Target, a transposase from Pseudomonadota: MLRPTGWWLAVKPIDLRCGMDRLLVLVQTQFGRDGFDGAAYAFRNRSGTRLKVLCADAQGVWLCTRRLHRGQFVWPRAGAELFTVSTEQFEWLIAGVDWQRLSARIEDVPRLV

Starting design, an 80-residue minibinder: HNFMIPVHVYPGITAQDMYDMSLAYLKAEGFSKKELERFIKMAQDIIAELEPSGNLSNDQKMEVQFIKIMVEVAEELKNQ

Predicted starting complex, target first:
């Protein structure tokens, strides 16, 4: 399924109504990356209840969307504009778990695909 | 619980492509009937958030179309 070269969290929230073209422009203009590097860029809404993941490659653009039924995605609040996470951390994040508390030196957990 | 709604868009994508990709994705996930029900509800909630705002761009319209097709496929699989 989705197998990105890495996972990046956009620290500031955005309006997730915007489509994939605008998210690509944001990656390019705000983060200085071309956006077609095979990495996944994850964005959240202001309330932290919705998530979009953008992954662009030579064939097209993947846009993955998730909404929590309860609670909020745990998100980094300070530092650079992008925050990198491991696959394991991302899997915990999309489950709504406090991945920052649960993160450890442990190997990757099973992937989403 | 942990499912995402993936949309893969490229120039020239057709409704048949969207259907075929939705079917392949949902079959690979192997969701149970209850999981399909939750997937459908989540997908419908996302559609409801996008459509009423009006003035959707072409890529937003395509995203909504793709998600609607995915709901149709999920309903078909739920009833197997």
């Amino acid at each position: 399924m989705l197998r990105p070269t890495g996972w990046w969290l956009a620290v500031k929230p955005i309006d997730l109504r915007c489509g994939m073209d605008r998210l690509l422009v944001l990656v390019q203009t705000q983060f200085g990356r071309d956006g077609f590097d095979g990495a996944a860029y994850a964005f959240r809404n202001r309330s932290g209840t919705r998530l979009k993941v953008l992954c662009a490659d030579a064939q097209g653009v993947w846009l993955c969307t998730r909404r929590l039924h309860r609670g909020q995605f745990v998100w980094p609040r300070a530092g650079a504009e992008l925050f990198t996470v491991s696959t394991e951390q991302f899997e915990w994040l999309i489950a709504g778990v406090d991945w920052q508390r649960l993160s450890a030196r442990i190997e990757d957990v099973p992937r989403l695909v | 619980h942990n499912f995402m709604i993936p949309v893969h868009v490229y120039p020239g994508i057709t409704a048949q492509d969207m259907y075929d990709m939705s079917l392949a994705y949902l079959k690979a996930e192997g969701f149970s009937k209850k999981e399909l029900e939750r997937f459908i509800k989540m997908a419908q909630d996302i559609i409801a958030e996008l459509e009423p705002s009006g003035n959707l761009s072409n890529d937003q319209k395509m995203e909504v179309q793709f998600i609607k097709i995915m709901v149709e496929v999920a309903e078909e699989l739920k009833n197997q």

The site centered on a target strand running from G60 to R67, which paired with a strand of the binder. Beside it, the binder's helices met target R50 and the stretch from R17 to R22, where a loop led into a helix. All structures here were computed, and every outcome is a prediction drawn from a modelled interface, not a measurement.

## Trial 1: position 59

Changing D to E at position 59 was expected to reduce affinity. In the binder's third helix, D59 had hydrogen-bonded to the backbone of target M20 and D21, despite the like charge on D21. Glutamate's extra length may have spoiled that fit, but the variant could not be placed reliably on the target.

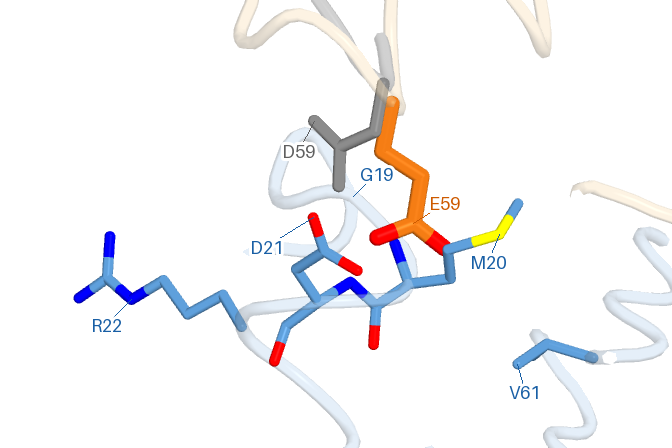
D to E at position 59, overlaid on the earlier pose near target M20 and D21, with the old side chain gray, the new one orange and target residues blue. These views use one predicted model apiece and draw its polar contacts as dashes; the text counts only contacts that most of the models share.

## Trial 2: position 49

With E to S at position 49, computed binding went down. E49, in the binder's second helix, had formed salt bridges with target R50 and R67. No dependable pose emerged, but a short, neutral serine could hardly replace those charge pairs.

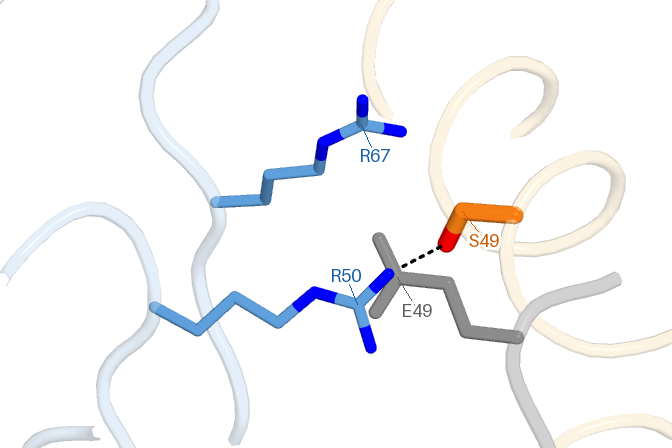
E to S at position 49, with target R50 and R67.

## Trial 3: position 59

The predicted effect of D to R at position 59 was negative. Arginine could complement target D21, but its side chain cannot accept backbone hydrogen bonds as aspartate can. That loss may have dominated in this background, although the new contacts were uncertain.

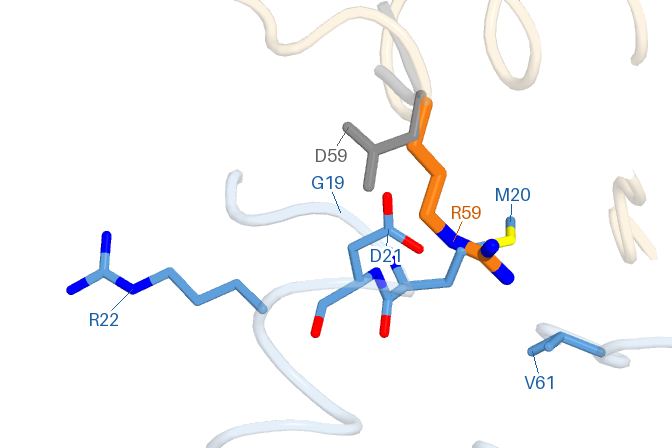
D to R at position 59, overlaid on the earlier pose near target M20 and D21.

## Trial 4: positions 2 and 5

Combining N to D at position 2 with I to S at position 5 weakened the modelled interaction. Binder loop residue N2 had rested against target A95, while strand residue I5 had paired backbones with target T65. The variant had no trustworthy pose, and the two effects could not be separated here.

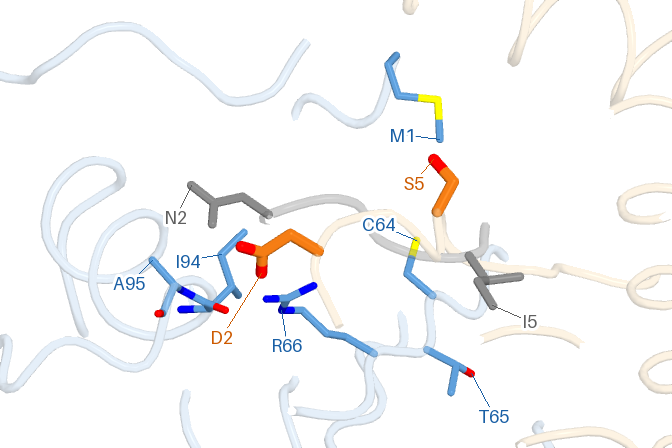
N to D at position 2 and I to S at position 5, overlaid on the earlier pose near target T65 and A95.

## Trial 5: positions 8 and 49

The variant with H to I at position 8 and E to Q at position 49 was expected to be a weaker binder. On the binder strand, H8 had lain against target G60, V61 and W62. Glutamine removed the charge that had paired with target R50 and R67. With the pose unresolved, either substitution could have been responsible.

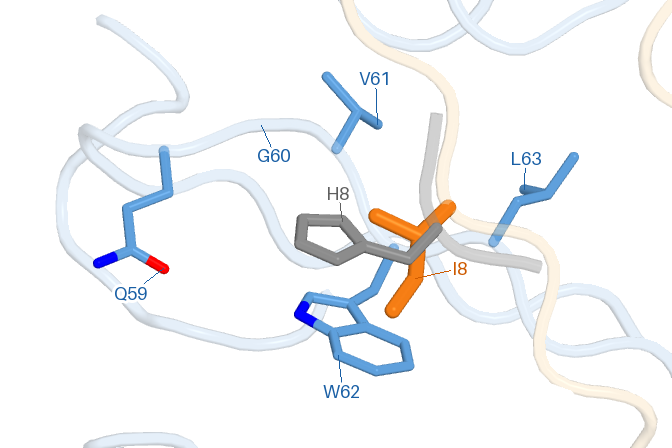
H to I at position 8, overlaid on the earlier pose near target G60, V61 and W62.

## Trial 6: positions 3 and 46

Together, F to I at position 3 and I to Q at position 46 were expected to enhance affinity. Binder loop residue 3 kept its backbone hydrogen bond to target R66, and second-helix residue 46 still leaned on target T65, while binder M4 lost contact with target V53. These contacts did not explain the gain. Both substitutions entered the running best.

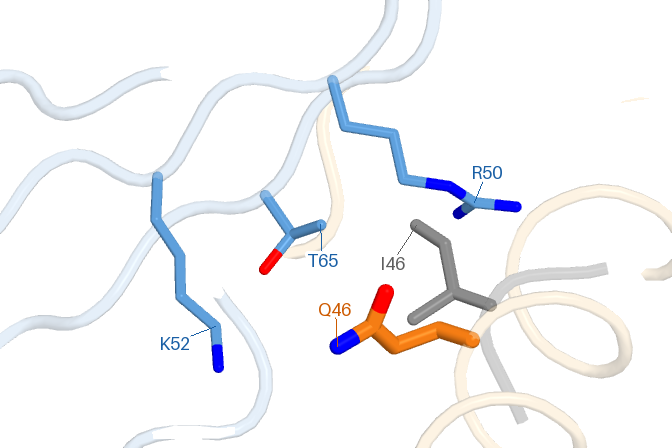
I to Q at position 46, with target R50, K52 and T65.

## Trial 7: position 60

After Q to E at position 60, computed binding went up. Q60, in the binder's third helix, had hydrogen-bonded to the backbone of target R17. E60 instead nestled against target G19 and D21 and bonded to the backbone of D21 and R22. The first turn of a helix exposes amide groups that suit a carboxylate, which probably explained the gain. Other contacts shifted too, with binder H8 gaining a hydrogen bond to target W62 and binder I3 losing its bond to target R66. E60 was carried forward.

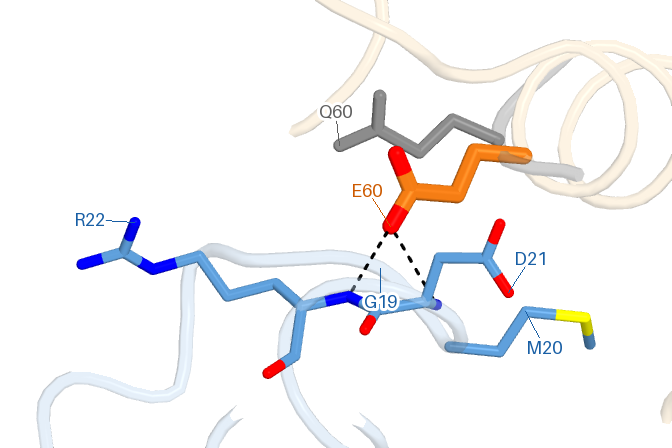
Q to E at position 60, with the old binder overlaid on the new pose near target G19, D21 and R22.

## Trial 8: positions 4 and 45

Pairing M to V at position 4 with D to N at position 45 made the modelled interaction much weaker. Binder loop residue M4 had pressed against target C64 and R66, and second-helix D45 had formed a salt bridge with target R67. Lost reach, lost charge or both may have mattered, but no reliable pose was available.

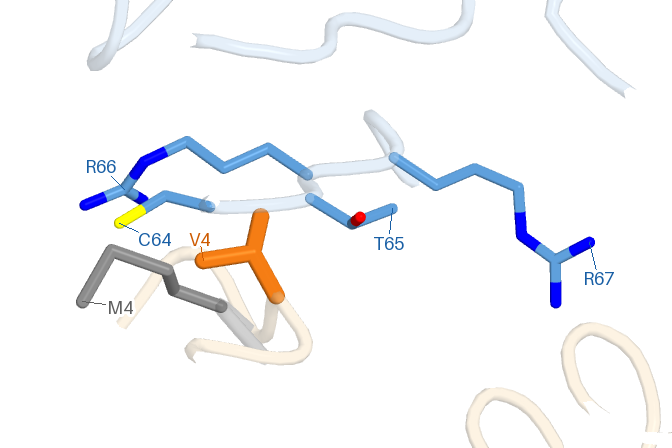
M to V at position 4, overlaid on the earlier pose near target C64 and R66.

## Trial 9: position 5

On its own, I to S at position 5 was expected to reduce affinity sharply. Binder I5 had bonded to target T65 through its backbone, which serine could also do in principle. The variant's placement was uncertain, but isoleucine's hydrophobic bulk and preference for strands may have held that backbone in position.

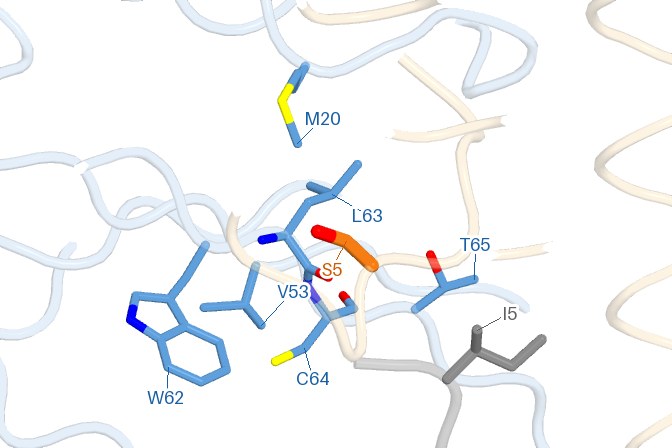
I to S at position 5, overlaid on the earlier pose near target L63, C64 and T65.

## Trial 10: position 42

Changing M to H at position 42 left computed binding about the same. In the binder's second helix, methionine had touched target T65, R66 and R67, whereas histidine reached only R67. The extra packing apparently added little. The running best kept M42.

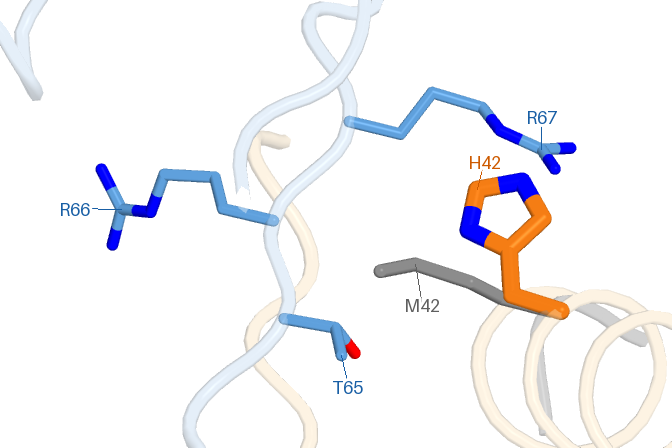
M to H at position 42, with target T65, R66 and R67.

## Trial 11: position 49

The predicted effect of E to D at position 49 was neutral. By now binder E49 lay against target R17 and formed a salt bridge with target R50. Aspartate preserved both, suggesting that a shorter acid sufficed. It was not carried forward.

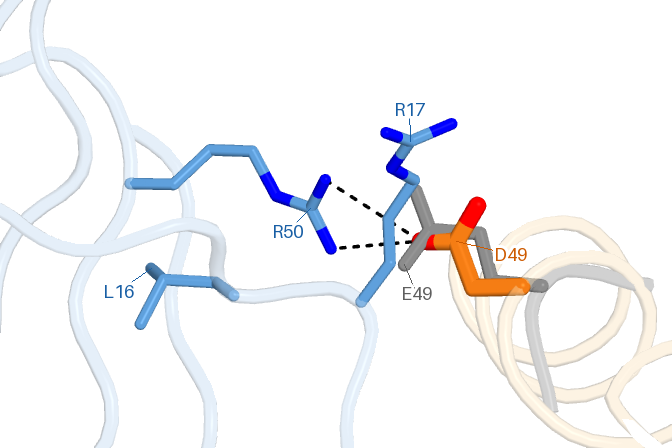
E to D at position 49, with target R17 and R50.

## Trial 12: position 57

With S to T at position 57, the modelled interaction was essentially unchanged. In this binder loop, either residue touched and hydrogen-bonded to target D21, so the added methyl group seemed unimportant. S57 stayed.

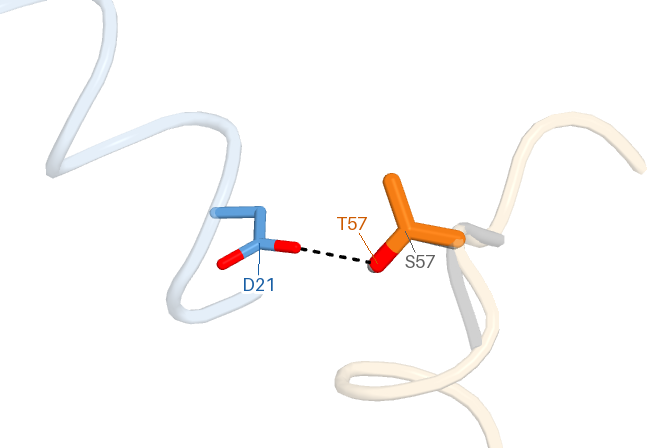
S to T at position 57, with target D21.

## Trial 13: position 49

The design with E to L at position 49 was expected to be a weaker binder. Leucine retained the contact with target R17 but lost the salt bridge to target R50. Alongside the serine and aspartate results, this pointed to negative charge as the useful feature.

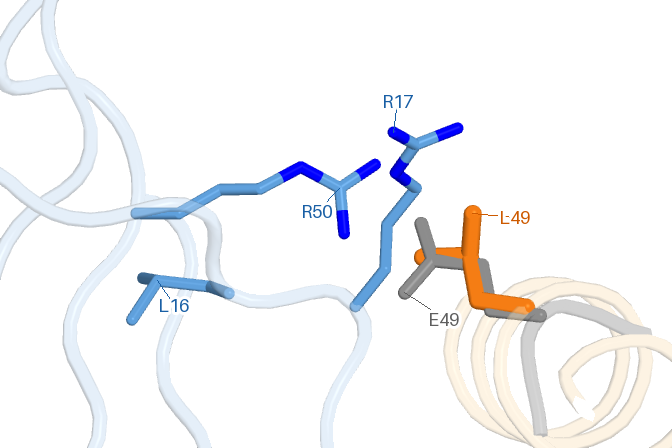
E to L at position 49, with target R17 and R50.

## Trial 14: position 9

Changing V to I at position 9 was expected to leave affinity much as it was. Both strand residues touched target M20 and paired backbones with target V61. Elsewhere, binder H8 lost its hydrogen bond to target W62, and binder N2 gained contact with target R66. The running best retained valine.

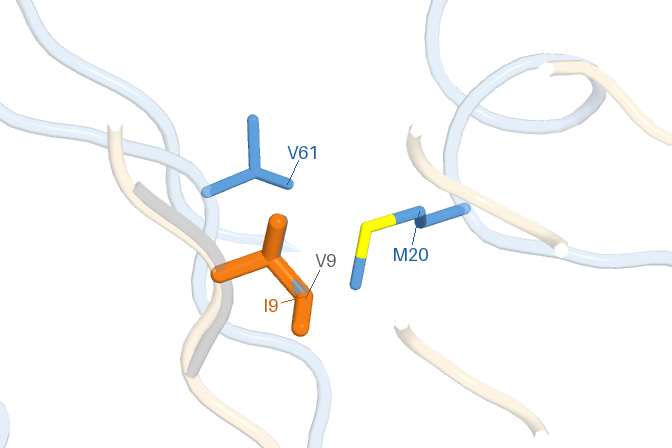
V to I at position 9, with target M20 and V61.

## Trial 15: position 59

Made on the current running best, D to R at position 59 strengthened the modelled interaction. Binder D59 had by then lost its backbone hydrogen bonds and merely sat near the like charge of target D21. Arginine formed a salt bridge with D21 and lay against target M20 and V61, while binder Q46 gained a hydrogen bond to target T65. R59 was kept.

The same substitution had lowered computed binding in trial 3. Plausibly, binder E60 had since taken over bonding to the start of the target helix, freeing position 59, although positions 3 and 46 had also changed.

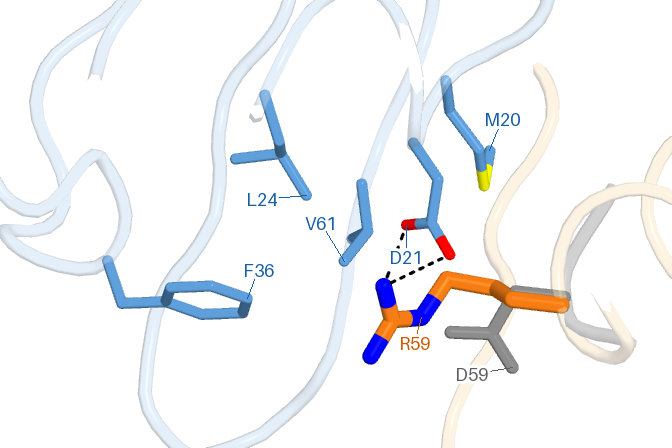
D to R at position 59, with target M20, D21 and V61.

## Trial 16: position 60

With E to K at position 60, computed binding went down steeply. Binder E60 had hydrogen-bonded to the backbone of target D21 and R22. No convincing pose emerged, but lysine's charged amine cannot accept such bonds and probably suited the positive end of the helix poorly.

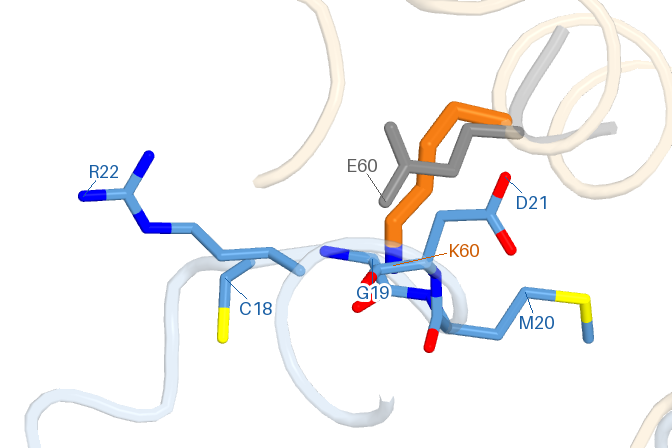
E to K at position 60, overlaid on the earlier pose near target G19, D21 and R22.

## What the predictions favored

The overall best design came from trial 15: HNIMIPVHVYPGITAQDMYDMSLAYLKAEGFSKKELERFIKMAQDQIAELEPSGNLSNREKMEVQFIKIMVEVAEELKNQ

It carried I3, Q46, R59 and E60 and was expected to be a much stronger binder than the start.

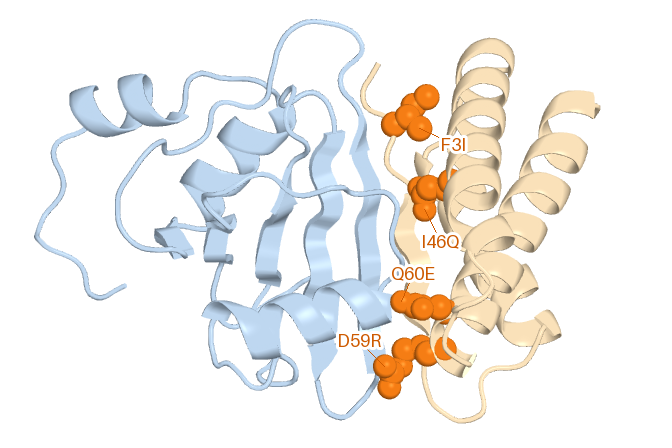
The final complex, with the target pale blue, the binder pale orange and side chains that differ from the start as orange spheres.

The predictions favored a binder strand whose positions 5, 7 and 9 paired with target T65, L63 and V61, with isoleucine at 5 and valine or isoleucine at 9. From the helices, they favored an acid at 49 facing target R50, glutamate at 60 against the start of the target helix and, with that in place, arginine at 59 facing target D21. Binder M4 and D45 were best retained, and I3 and Q46 helped, though each pair was tested only together. Position 42 tolerated histidine, and position 57 threonine.

The predictions disfavored serine at binder position 5, neutral residues at 49, lysine at 60, and replacing D59 while it still bonded to the target backbone.